Designing a minibinder against an Mrr domain protein

Our target is a type IV restriction endonuclease Mrr domain-containing protein from Methanomicrobia, or possibly one domain of it. The site combines helices, a strand and loops with an acidic tail ending in tryptophan.

The target sequence: MNFEHALVRAFNRFFEEAGVHAVAFRLKQSRFAPQVMDVLVDSRFPEYYLAVECKSLDARKAGCLYFRQHFSVASGEHQLDREDRFVQASGRSGLLAVELRWGGGRTKEAHMLPWTAVMDAYRSGQAGLTMEGIVSYPALGRQAGQYLISHELISRLHSIRPPDPQEEIEPDGADADW

The starting minibinder, 72 residues long: PDVEKMSYEELLEFLKSKIEKRYSEQNAEAAINLMINHLKKKDLIKFFKIMAKGKKTAREAARILIKLIRAQ

At the outset, the binder's second and fourth helices lie against target Trp102 and the helix bearing Glu132, Val135 and Ser136, while its first and third helices meet the target's terminal Trp178. Every structure here, like every gain, loss or unchanged result, is computed rather than measured. Each mutant makes replacements in the best binder so far, the incumbent, and is compared with it.

We begin with alanine in place of Arg63, and the result is a large predicted loss. This fourth-helix arginine forms a salt bridge with target Glu132, which alanine cannot do. The mutant has no reliable placement on the target, suggesting that the charge pair matters.

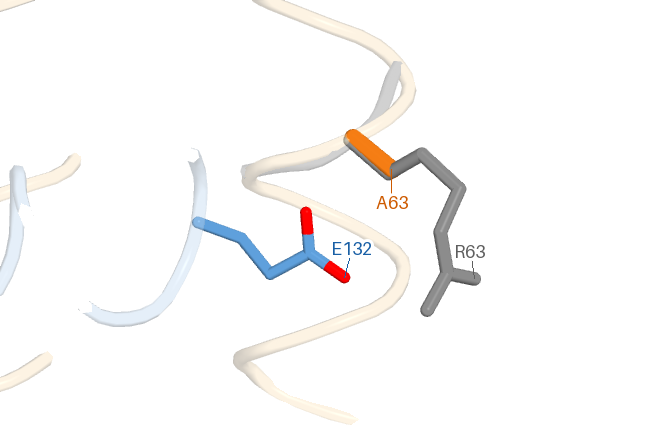
Alanine in place of Arg63, laid onto the incumbent's pose beside target Glu132, with the old side chain gray, the new orange and the target blue. Only one of the repeated predictions is pictured each time, with dashes for its possible hydrogen bonds; a bond that most other predictions lack is treated as absent in the text.

Tryptophan in place of Arg59, a turn earlier, also brings a large predicted loss. The arginine rests against target Glu132, and a bulky, uncharged ring may suit that acidic spot poorly, though the new complex is too uncertain to tell.

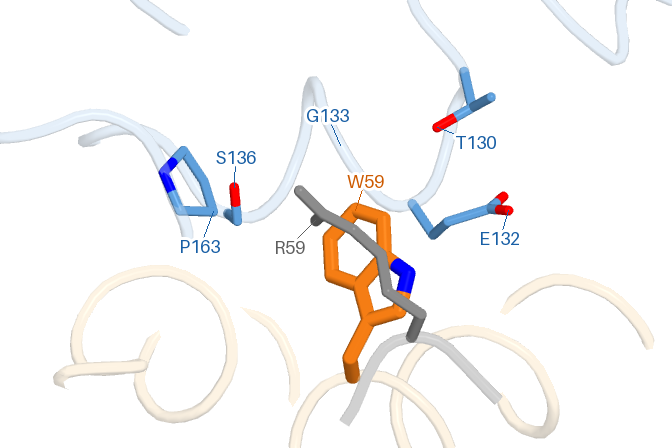
Tryptophan in place of Arg59, laid onto the incumbent's pose near target Glu132 and Ser136.

With serine in place of Ala30, the predicted loss is again large. This second-helix alanine sits against target Ser136. An added hydroxyl could be costly to bury, but there is no dependable structure to show it.

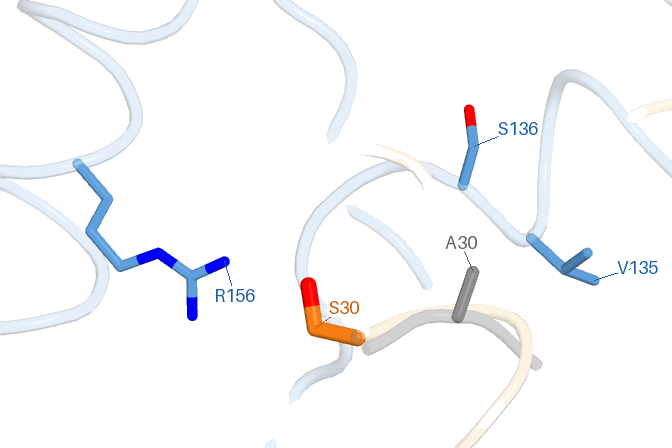
Serine in place of Ala30, overlaid on the incumbent's pose by target Val135 and Ser136.

Leucine in place of Ile66 gives a large predicted loss. From the fourth helix, isoleucine touches target Trp102, Met131 and Glu132. Leucine is similarly hydrophobic, yet the mutant finds no convincing fit, and the contacts do not explain why.

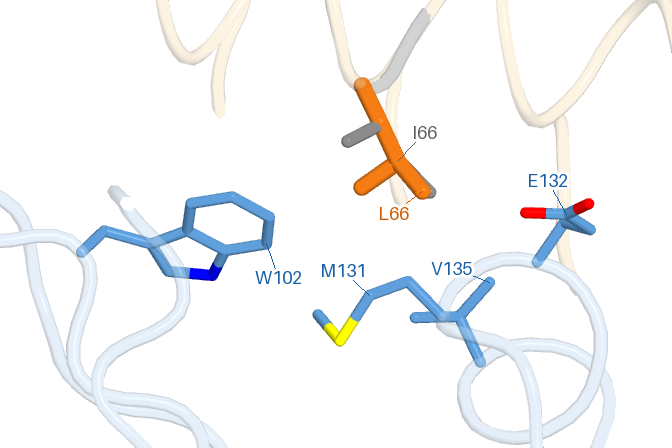
Leucine in place of Ile66, laid onto the incumbent's pose among target Trp102, Met131, Glu132 and Val135.

Next come arginine in place of Tyr8 and tyrosine in place of Phe48, together a predicted gain. Position 8, in the first helix, has no lasting target contact either way. In the third helix, Tyr48 keeps an aromatic ring against target Trp178 and adds a hydrogen bond to its backbone. That is a plausible cause, though neither replacement is tested alone. Elsewhere, binder Ile69 gains a backbone hydrogen bond to target Arg106, and binder Ala30 leaves target Ser136. Both replacements carry forward.

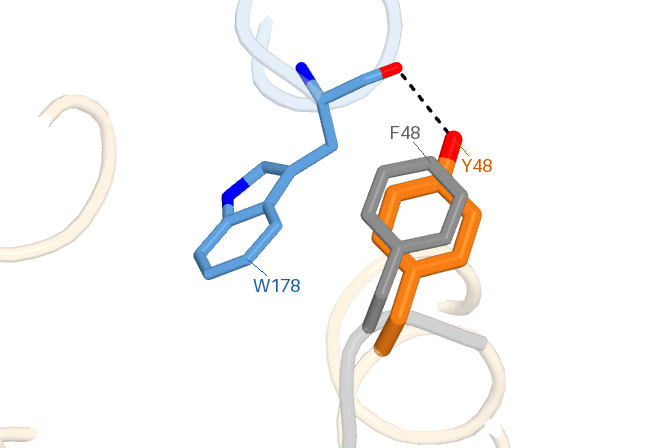
Tyrosine in place of Phe48, beside target Trp178.

A predicted gain follows from leucine in place of the binder's Ala62. Alanine touches only target Glu132, whereas leucine also reaches Val135, probably filling hydrophobic space between the fourth helix and the target. This mutant becomes the incumbent.

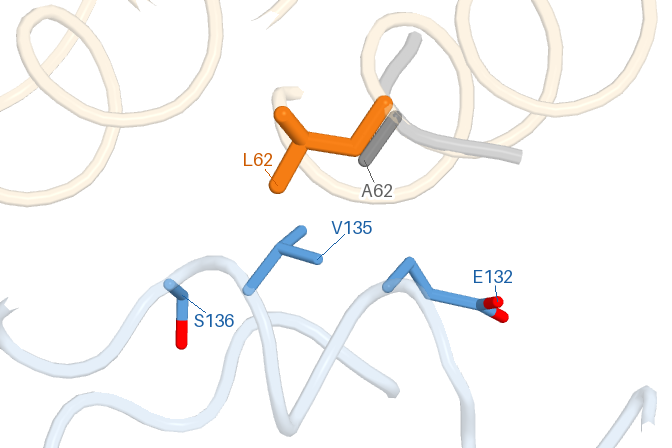
Leucine in place of binder Ala62, with target Glu132, Val135 and Ser136.

Glycine in place of Arg22 produces a large predicted loss. In the incumbent, this first-helix arginine lies against target Trp178, while glycine only grazes target Pro171. The binder shifts, bringing its Ala52 onto Trp178. Lost packing and a more flexible helix may both contribute.

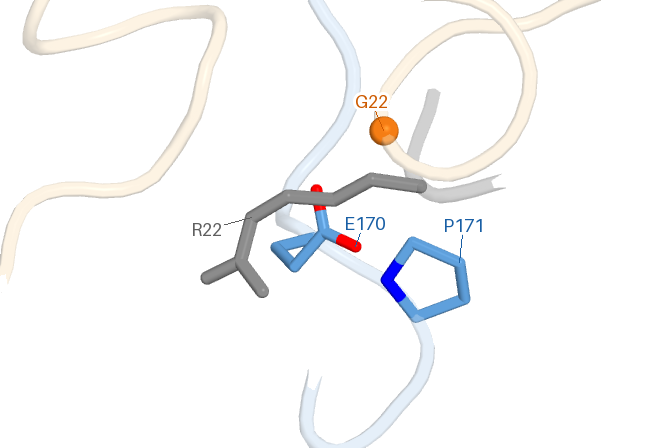
Glycine in place of Arg22 near target Glu170 and Pro171, with the old binder laid onto the new pose.

Tryptophan in place of Gln26, paired with tyrosine in place of Lys55, comes out as a predicted loss. In the second helix, position 26 gives up its hydrogen bond to the backbone of target Ser136 and its packing with Ser136 and Ile160, keeping Pro163 and adding Pro138. Loop position 55, previously without a steady partner, now bonds to the backbone of target Glu168 and touches Glu170. The new contacts may not repay the glutamine's, but we cannot separate the effects.

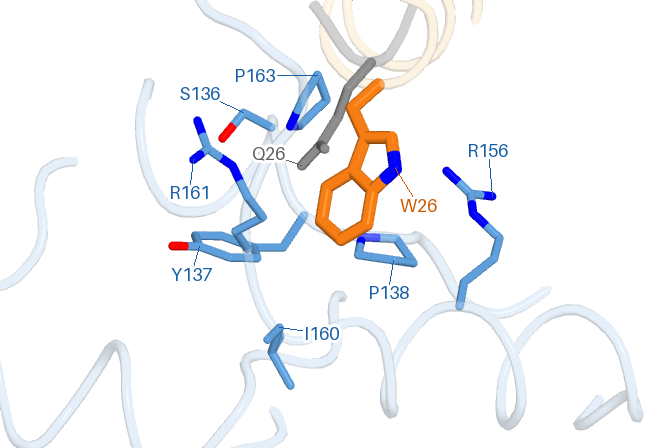
Tryptophan in place of Gln26, among target Ser136, Pro138, Ile160 and Pro163.

Glutamine in place of Arg70 yields a predicted gain. This fourth-helix position keeps its hydrogen bonds to the backbone of target Ala59 and Ala62, and now lies against target Lys61 as well as Arg60. A neutral amide probably suits those positive neighbours better. Farther away, binder Ser24 and Asn27 gain hydrogen bonds to target Glu167. We keep the glutamine.

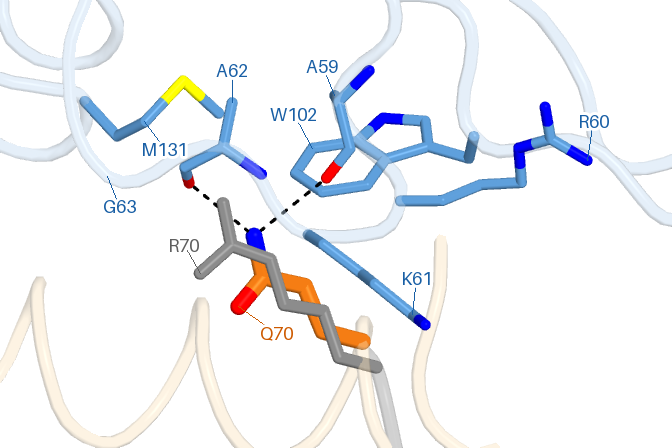
Glutamine in place of Arg70, beside target Ala59, Arg60, Lys61 and Ala62.

Lysine in place of Glu25 leaves the prediction essentially unchanged. Neither residue steadily engages the target from this second-helix position, which may be why reversing the charge matters little. The incumbent stays.

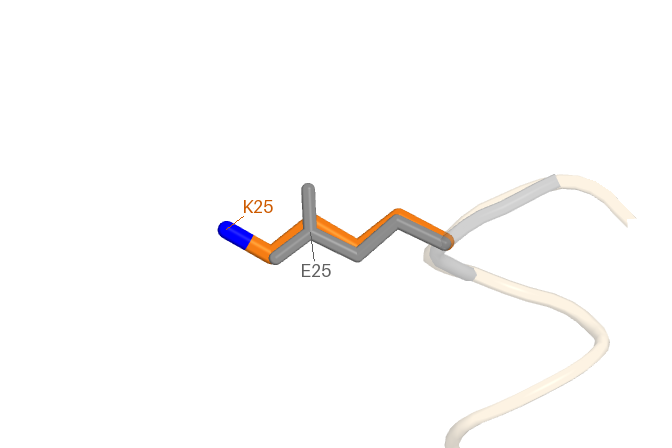
Lysine in place of Glu25, with no target residue near enough to draw.

For arginine in place of Tyr48, we see a large predicted loss. Tyrosine both touches and hydrogen-bonds to target Trp178, whereas the mutant cannot be placed with confidence. Since phenylalanine also packs there, an aromatic ring seems to be what the position needs.

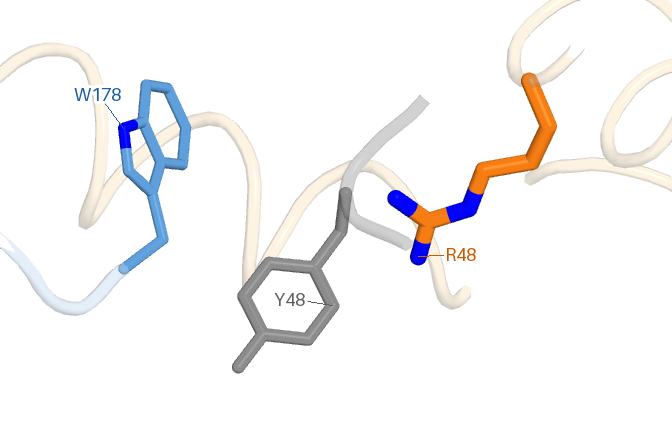
Arginine in place of Tyr48, overlaid on the incumbent's pose by target Trp178.

Tryptophan in place of Arg22 with leucine in place of Ile66 is predicted to be about neutral. Trp22 retains target Trp178 and adds Pro171 and Ala176. Leu66 keeps all of isoleucine's partners, while binder Leu34 loses target Val135. So leucine, damaging in the starting design, is tolerated here, though whether Trp22 or the earlier replacements compensate is unclear. Neither change is kept.

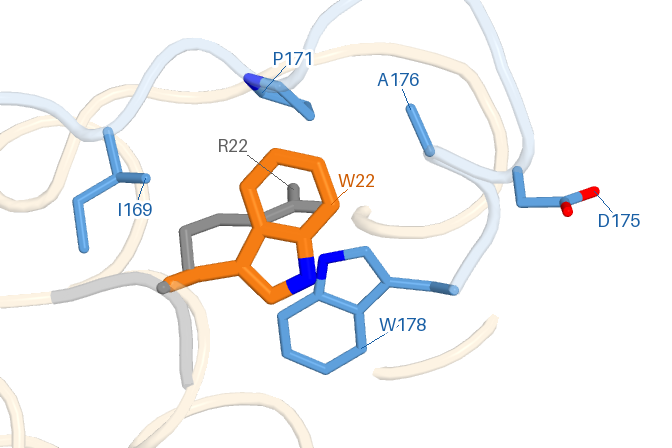
Tryptophan in place of Arg22, near target Pro171, Ala176 and Trp178.

Asparagine in place of Asp2 and leucine in place of His38 bring a large predicted loss. Position 2 has no regular target contact before or after. His38, in the second helix, hydrogen-bonds to target Trp102 and Glu109 and rests on that tryptophan, but leucine holds neither. The binder moves, losing its bonds to target Glu167 and its contact with Ile160. The missing polar ring is the likelier cause, although it is not isolated.

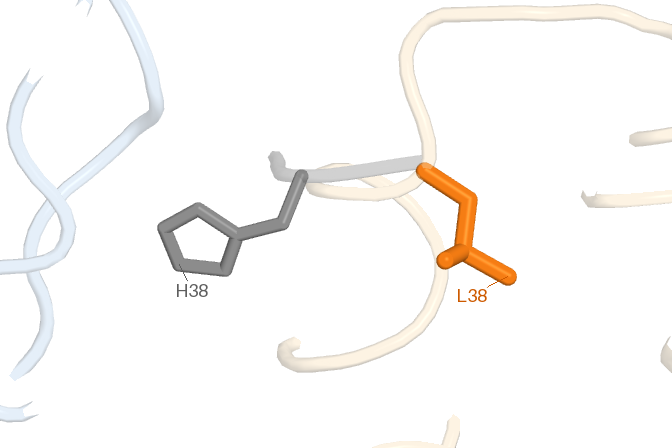
Leucine in place of His38, with the old binder laid onto the new pose and no target residue close enough to show.

A large predicted loss also accompanies asparagine in place of Tyr23 with histidine in place of Asn27. Both original residues meet target Glu167, the loop tyrosine by packing and the second-helix asparagine by a hydrogen bond. No trustworthy arrangement emerges, and either replacement might loosen this hold on the tail.

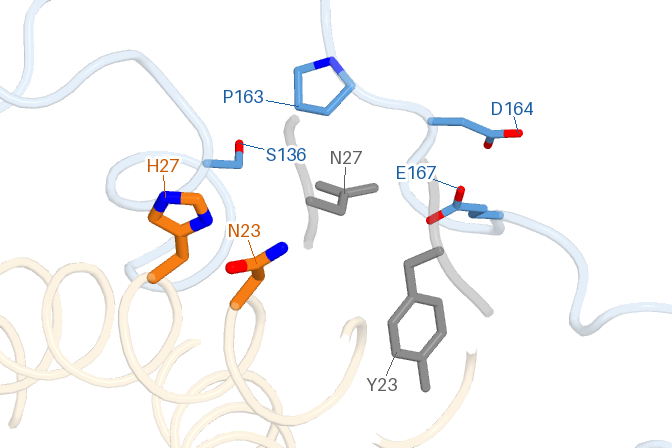
Asparagine in place of Tyr23 and histidine in place of Asn27, laid onto the incumbent's pose near target Pro163 and Glu167.

Methionine in place of Ile19 registers a large predicted loss. Both reach target Trp178 from the first helix, so the local contact does not explain it. Binder Gln26 and Arg59 lose target Ile160 and Pro165, respectively, hinting that isoleucine's branched shape helps seat the wider interface.

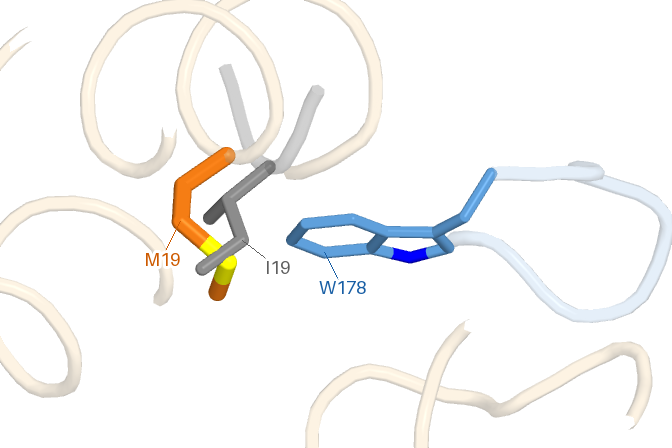
Methionine in place of Ile19, against target Trp178.

Now take methionine in place of Gln26 and asparagine in place of Gln72: the predicted loss is large. Terminal Gln72 merely brushes target Arg106, while Gln26 makes a hydrogen bond to target Ser136 that methionine's side chain cannot supply. That fits the tryptophan result at position 26, but both tests involve a second replacement, and this mutant's geometry is uncertain.

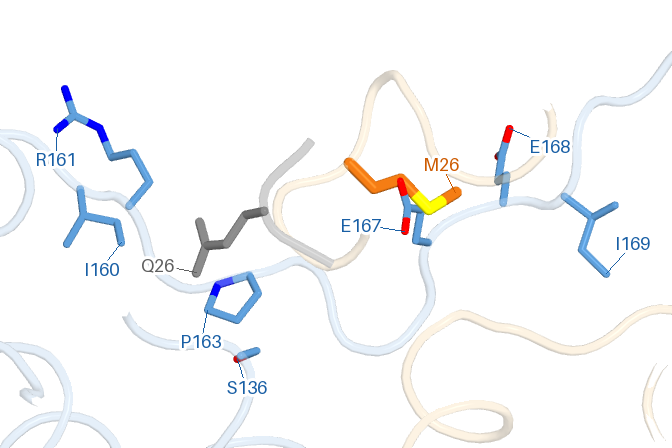
Methionine in place of Gln26, overlaid on the incumbent's pose by target Ser136, Ile160 and Pro163.

Methionine in place of Arg22, together with serine in place of His38, leads to a large predicted loss. The originals contact target Trp178 at one end of the site and Trp102 and Glu109 at the other. Serine may be too short to stand in for histidine, but either change could explain why no credible complex appears.

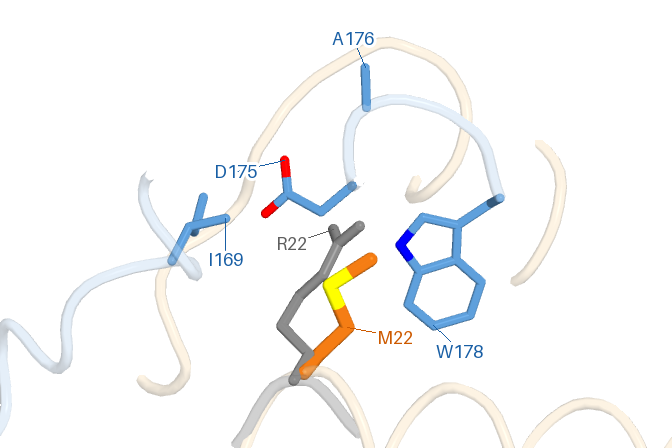
Methionine in place of Arg22, laid onto the incumbent's pose near target Asp175, Ala176 and Trp178.

Arginine in place of Asn33 and phenylalanine in place of Leu39 deliver a predicted gain. Where asparagine has no stable partner, Arg33 extends from the second helix to hydrogen-bond with the backbone of target Val135 and lie against Ala139. Loop position 39 remains unengaged, and binder Arg59 loses target Pro165. Arginine's reach is the apparent explanation, though phenylalanine could help indirectly. Both are kept.

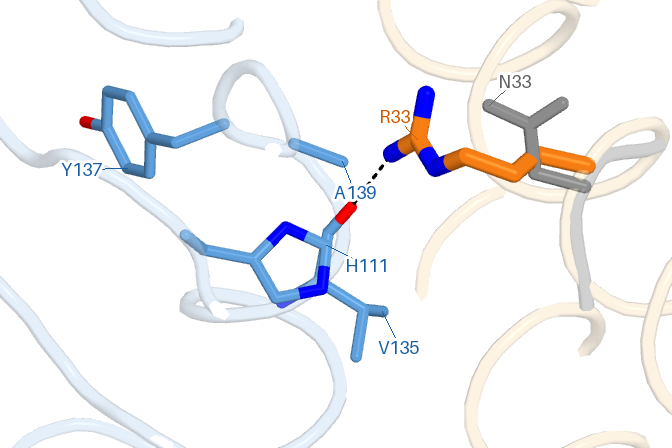
Arginine in place of Asn33, with target His111, Val135, Tyr137 and Ala139.

That mutant is the best overall, with a confidently modelled interface and a large predicted gain over the start. It carries Arg8, Arg33, Phe39, Tyr48, Leu62 and Gln70.

Its sequence: PDVEKMSREELLEFLKSKIEKRYSEQNAEAAIRLMINHFKKKDLIKFYKIMAKGKKTAREALRILIKLIQAQ

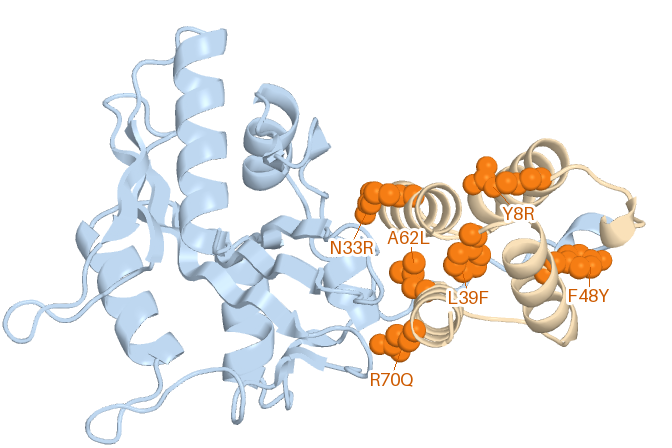
The whole final complex, with the target pale blue, the binder pale orange and side chains that differ from the start as orange spheres.

So what does this target want? Around its Trp178, the predictions favor an aromatic residue at binder position 48, preferably tyrosine, with isoleucine at 19 and a substantial side chain such as arginine at 22. Along the target helix bearing Glu132, they favor arginines at binder positions 59 and 63, hydrophobic Leu62 and Ile66, and a small alanine at 30.

They also favor polar side chains that reach the target's backbone, as binder Gln26, Arg33 and Gln70 do, with position 70 neutral beside the target's basic loop. The better designs retain binder His38 against target Trp102 and Glu109, and binder Tyr23 and Asn27 near target Glu167, though the evidence at 23, 26, 27, 33 and 38 comes from paired replacements. The predictions argue against removing positive charge beside target Glu132, stripping the packing around Trp178, or trading hydrogen-bonding side chains for hydrophobic ones. Even a conservative swap at a packed position can carry a large predicted loss.